The target is a DUF1488 family protein from Variovorax, or possibly one domain of it. The binding site spans its N-terminal region, neighbouring strands and loops, and a short stretch of helix.

Target sequence: MTEAIYCFDTATVRFAIYPDGPEGDRVVAEISEDPLRDLFGADGGGDTLVAAYQAHRATIDALALERHHEAPCHPVLLETHDFEMAGAHAD

Starting minibinder, 84 residues: DSELTVQIHRDKERGTAEVSIWNEKAKPGEPPGQWIVMSLEDGEKLAKALKEAIKKGAKTLSFTDKDGNKIVLDLAEDVKLLIN

Computed backbone of the complex, before any changes:
């Protein structure tokens, strides 16, 4: 189980993804509190932000992995627009 | 930059201290992050103990969460501490 934390200095949830499986290399990623509140139902403090990440982990990790593959040398930081662009294409 | 990041966020309205720990050097298969919620009083004691331990150059600091789990922080490397 990947442990995720709230980072109050950047207002993000920090988490890890493992492109090569759980025994492989770790890639650190962050998601802004904005999409966690706006799209994933977080409605309180850092504990609710971490819980929202965990509840939607499959979706968030998959996007983080995609961004990592697109730009492996750049940090992964997911913002609301990262999900709105993906969600809007079917609209 | 830092091998260990510890953030203590105090929420006076909820009466809690939320402690976030991230270990940059966690081994593969070990979770790098820990998230701990405690009372404001316990959070204040931890903040003070951690500041003193870092200043004295202590190698470790341990404490117990509300579920009885012992948490051991490795202070031998560079530590980033943020408290608000």
């Amino acid at each position: 189980m990947t442990e995720a934390i709230y980072c109050f200095d950047t207002a993000t949830v920090r988490f890890a993804i493992y492109p090569d499986g759980p025994e492989g290399d770790r890639v650190v990623a962050e998601i802004s509190e904005d999409p966690l509140r706006d799209l994933f139902g977080a409605d309180g403090g850092g504990d609710t932000l971490v819980a929202a990440y965990q509840a939607h982990r499959a979706t968030i990790d998959a996007l983080a992995l995609e961004r990592h593959h697109e730009a492996p040398c750049h940090p992964v930081l997911l913002e609301t627009h990262d999900f709105e662009m993906a969600g809007a294409h079917a609209d | 930059d830092s091998e260990l990041t510890v953030q203590i966020h105090r929420d006076k309205e909820r009466g809690t201290a939320e402690v976030s720990i991230w270990n940059e050097k966690a081994k593969p298969g070990e979770p790098p992050g820990q998230w701990i919620v405690m009372s404001l009083e316990d959070g204040e004691k931890l903040a003070k103990a951690l500041k003193e331990a870092i200043k004295k150059g202590a190698k470790t600091l341990s404490f117990t969460d509300k579920d009885g789990n012992k948490i051991v922080l490795d202070l031998a490397e560079d530590v980033k501490l943020l408290i608000n």

At the start, binder Q7, H9, L82 and N84 gather around target F8, while binder S20 and W22 lie against the target's strands. A binder loop meets target R26, and binder W35 rests on the helix at target G46 and D47. All structures and outcomes here are computed predictions, and none has been checked by experiment. Each design is compared with the baseline, the best design up to that point.

## Design 1: E24D

Binder E24, in a loop, only grazes target R14 and R26. Shortening it to aspartate leaves the design about level with the baseline in silico, and the change is not kept. D24 retains a faint contact with target R26, so side-chain length probably matters little here.

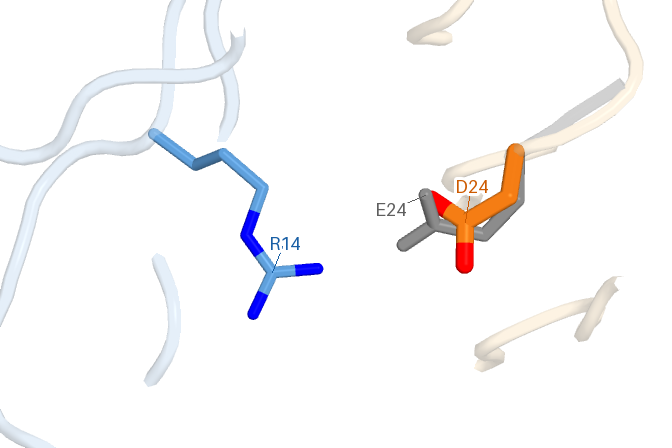
E24D near target R14, with the old side chain in gray, the new one in orange and the target residue in blue. Dashes in these pictures mark polar contacts in a single prediction; the description keeps to bonds found in a majority of the models.

## Design 2: E3P and L61F

Binder E3 sits in a loop and L61 in strand 4, neither in lasting contact with the target. Together the changes outperform the baseline in silico, and both are carried forward. The new residues also lack steady target contacts, so the interface does not explain the gain. An effect on the binder's own fold is possible, but neither change can be credited alone.

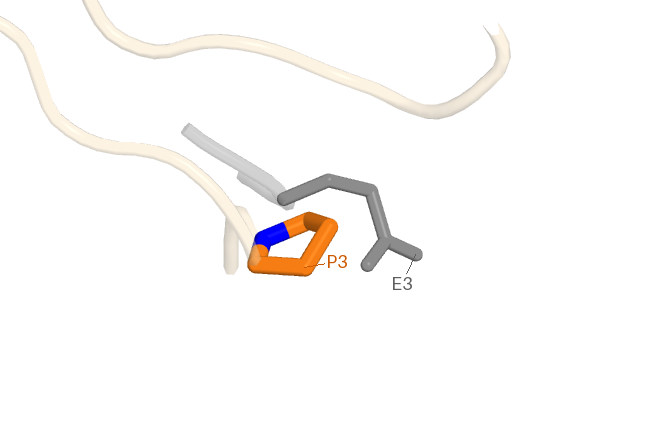
E3P, with no target residue near enough to show.

## Design 3: I8Y

Binder I8, in strand 1, brushes target F8. With tyrosine here, the design underperforms by a wide margin in silico, and I8 stays. The variant cannot be placed reliably on the target. The bulky ring may disturb the strand that presents binder Q7 and H9.

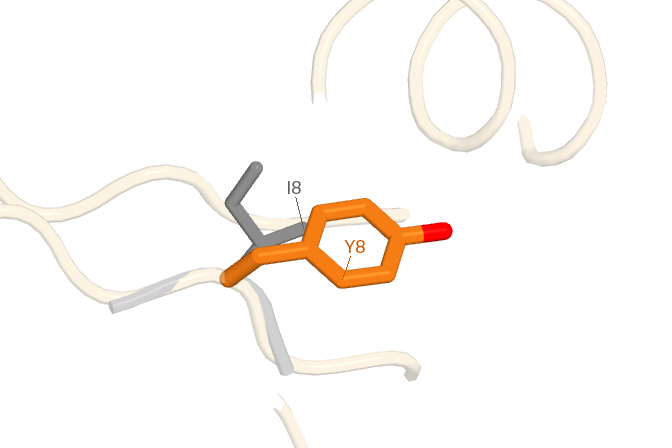
I8Y, with no target residue within drawing range.

## Design 4: I83V

This change trims a carbon from binder I83, a strand 6 residue in marginal contact with target F8. In silico the result is roughly a tie, and the baseline stands. V83 touches the same ring just as lightly, suggesting that the extra carbon contributes little.

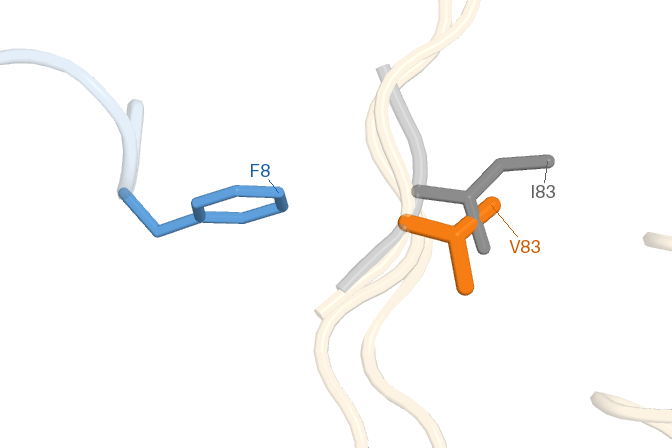
I83V beside target F8.

## Design 5: A26D

Binder A26, in a loop, hydrogen-bonds through its backbone to target R26. The aspartate design severely underperforms in silico and is dropped. No dependable binding arrangement emerges. Although an acid near arginine looks attractive, this backbone contact probably leaves little room for a larger, charged side chain.

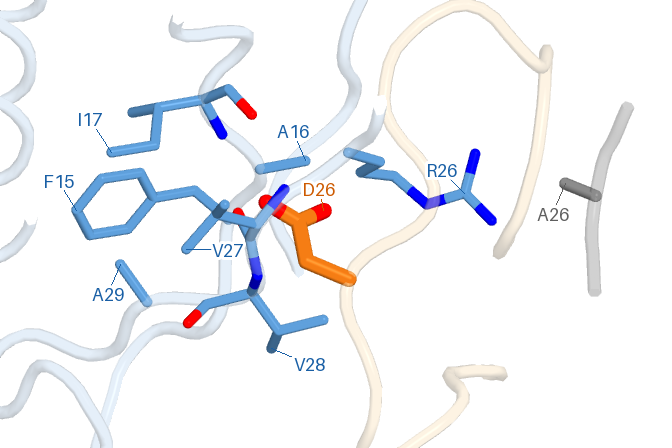
A26D laid onto the baseline's pose, near target F15, A16, R26 and V28.

## Design 6: S20K

In strand 2, binder S20 sits against target I5 and hydrogen-bonds to the backbone of target Y6. Lysine underperforms serine heavily in silico, so S20 remains. The modelled complex becomes uncertain. A long, charged chain likely cannot fit where a small hydroxyl reaches the target's backbone.

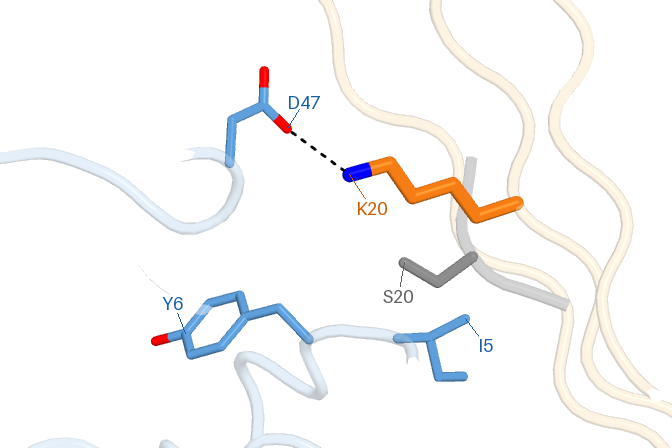
S20K with target I5, Y6 and D47.

## Design 7: N84H

The binder's last residue, N84 in strand 6, leans on target F8. Changing it to histidine gives a design that underperforms in silico and is set aside. H84 still lies against that ring, so the contacts offer no clear explanation.

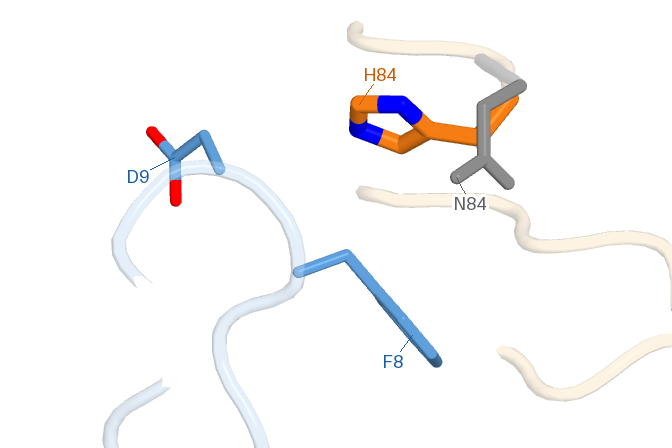
N84H next to target F8 and D9.

## Design 8: G33S

Binder G33, in strand 3, makes glancing contact with target E3 and I5. In silico, the serine design greatly underperforms the baseline, which keeps its glycine. The variant's position on the target is unresolved. This spot may need glycine's backbone freedom, or may lack space for any side chain.

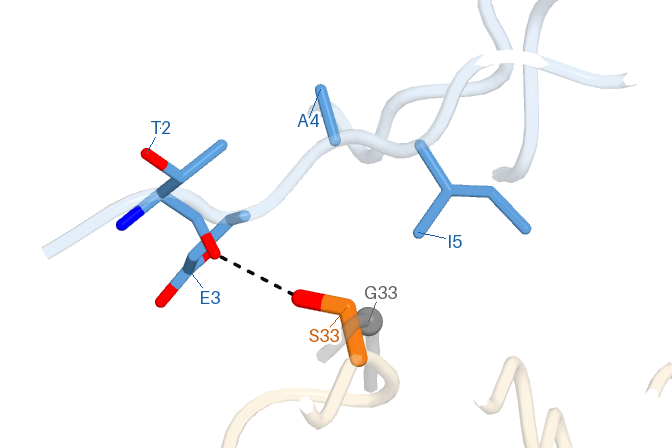
G33S alongside target T2, E3, A4 and I5.

## Design 9: Q7Y and W22Y

Binder Q7, in strand 1, contacts target C7 and F8 and hydrogen-bonds to target D9 and the F8 backbone. Binder W22, in strand 2, covers target I5, R14, F15, A16 and V28. The double change underperforms sharply in silico and is discarded. No convincing complex is predicted. Tyrosine may reproduce neither glutamine's hydrogen bonds nor tryptophan's broad surface, but the two effects cannot be separated.

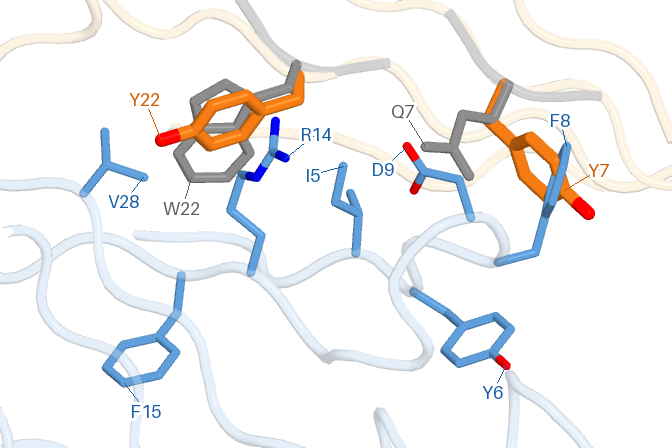
W22Y and Q7Y laid onto the baseline's pose, among target I5, F8, D9, R14, F15 and V28.

## Design 10: E24D and K25Q

In the current baseline, binder loop residue E24 forms a backbone hydrogen bond to target R26, which binder K25 only skims. This pair underperforms in silico, and neither change is kept. D24 preserves the bond, Q25 has no persistent target contact, and binder Q7 loses its hydrogen bond to target D9. Since E24D alone is neutral in the starting design, the cost may come from removing the lysine or from the combination.

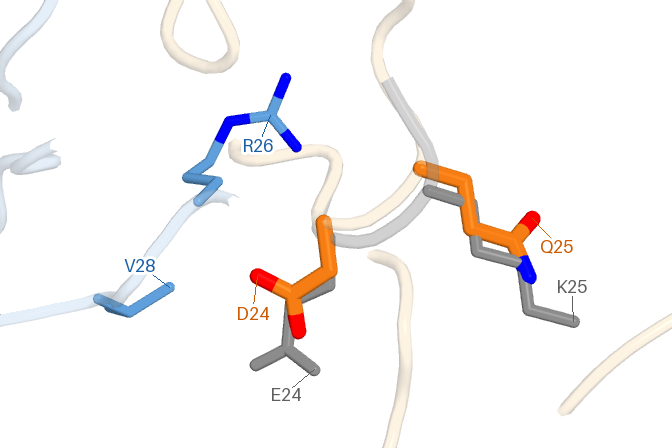
E24D and K25Q near target R26 and V28.

## Design 11: I8A and G33R

Both binder strand positions touch the target lightly, I8 at target F8 and G33 at target E3 and I5. The design underperforms drastically in silico, leaving the baseline in place. It has no trustworthy docked structure. As with serine, replacing binder G33 may cause crowding or strain, though alanine could also weaken packing around strand 1.

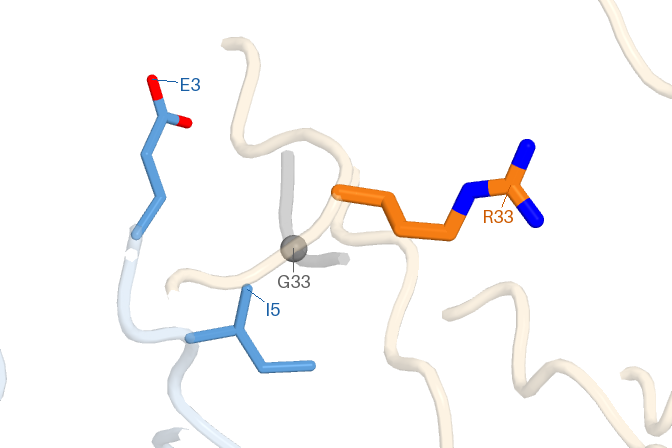
G33R laid onto the baseline's pose, beside target E3 and I5.

## Design 12: Q34L

Binder Q34, in strand 3, just reaches target I5. Leucine performs about on a par with it in silico and is not adopted. L34 settles against target M1, binder G33 gains a backbone hydrogen bond with target T2, and binder E30 replaces E24 in bonding to target R26. These contacts with target loops seem to rearrange the interface without improving it.

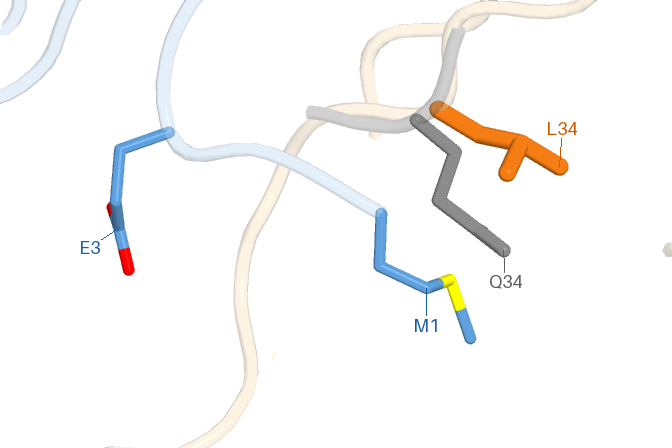
Q34L with target M1 and E3.

## Design 13: T5E

Binder T5, in strand 1, has only a slight contact with target R14. With glutamate, the design outperforms in silico and becomes the baseline. E5 forms a salt bridge with that arginine. The longer, acidic side chain also approaches target D9, but the attraction apparently outweighs this like-charge repulsion.

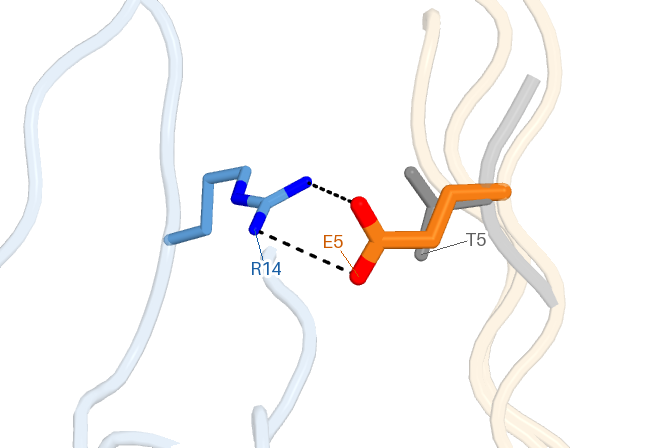
T5E beside target R14.

## Design 14: P32D

Binder P32, in a loop, rests against target R26. Aspartate underperforms proline in silico, so P32 is retained. D32 makes a salt bridge with target R26 and hydrogen bonds to target T2 and Y18. However, a backbone bond to target R26 shifts from binder A26 to N23, and binder W35 loses contact with target I5. Proline's rigidity may be worth more than the added polar contacts.

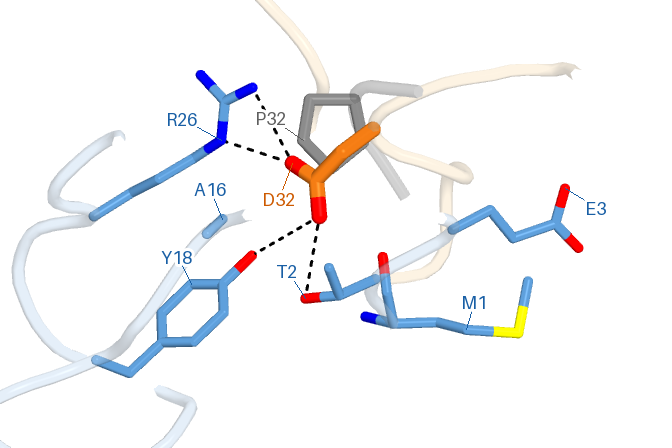
P32D among target residues including T2, Y18 and R26.

## Design 15: W35F

Binder W35, in strand 3, spans target I5 and Y6 and the target helix at G46, D47 and V50. In silico the phenylalanine design outperforms the baseline by a large margin and replaces it. F35 keeps all those partners except G46. Binder E18 now contacts target G46 and hydrogen-bonds to its backbone, while binder H9 gains contact with target Y6. The smaller ring probably lets the surfaces settle closer together.

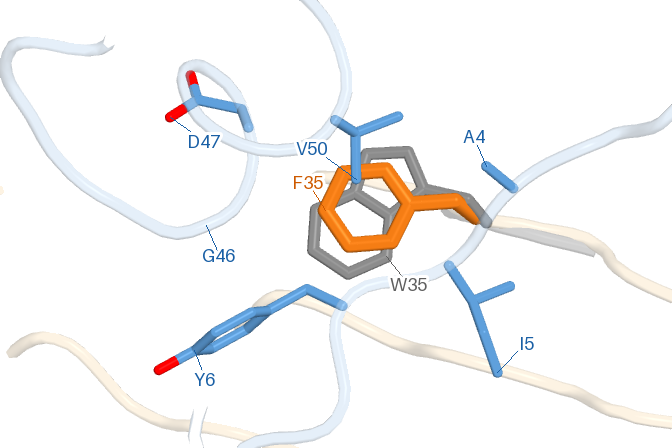
W35F amid target I5, Y6, G46, D47 and V50.

## Design 16: W22E

Binder W22, in strand 2, lies across target I5, R14, F15 and V28. Changing it to glutamate makes the design underperform severely in silico, and tryptophan stays. The prediction gives no reliable binding mode. A possible charge pair with target R14 seems a poor substitute for covering this largely hydrophobic patch.

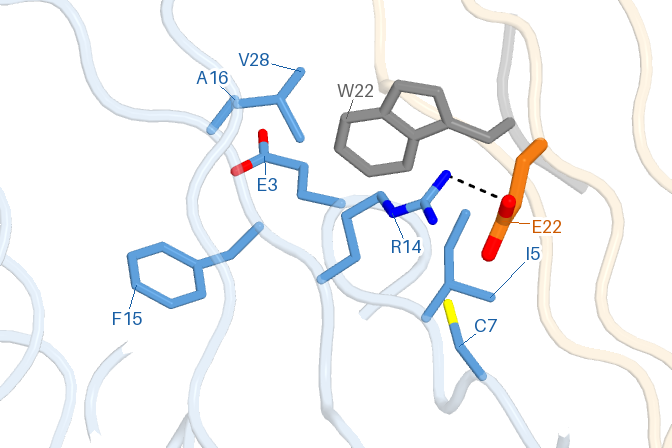
W22E facing target residues including I5, R14, F15 and V28.

## The resulting binder

Design 15 is the best overall. It carries E3P, L61F, T5E and W35F, far outperforms the start in silico, and has a confidently predicted interface.

Final sequence: DSPLEVQIHRDKERGTAEVSIWNEKAKPGEPPGQFIVMSLEDGEKLAKALKEAIKKGAKTFSFTDKDGNKIVLDLAEDVKLLIN

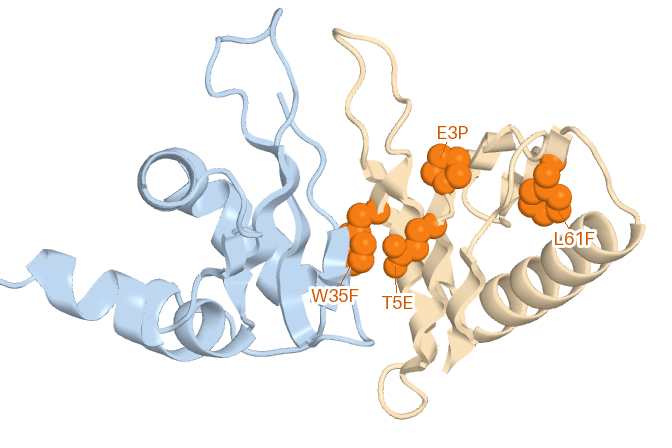
The whole final complex, with the target in pale blue, the binder in pale orange and side chains that differ from the start as orange spheres.

## What the target wants

The predictions favor two aromatic binder residues around target I5: tryptophan at position 22, reaching target F15 and V28, and the smaller phenylalanine at 35, reaching target Y6 and the helix. Binder Q7, H9, L82 and N84 surround target F8, while Q7, E18 and a small polar S20 hydrogen-bond to the target's backbone. An acid at binder position 5 is favored opposite target R14. Binder P3 and F61 are favored as a pair, away from the interface.

The predictions also favor keeping binder I8, a small A26, a rigid P32 and glycine at 33, despite their modest contacts. They argue against a long, charged side chain at binder position 20, acids at 22, 26 or 32, and histidine at 84. A nearby target arginine is not reason enough to add an acid where it would displace hydrophobic packing or disturb a close-fitting loop.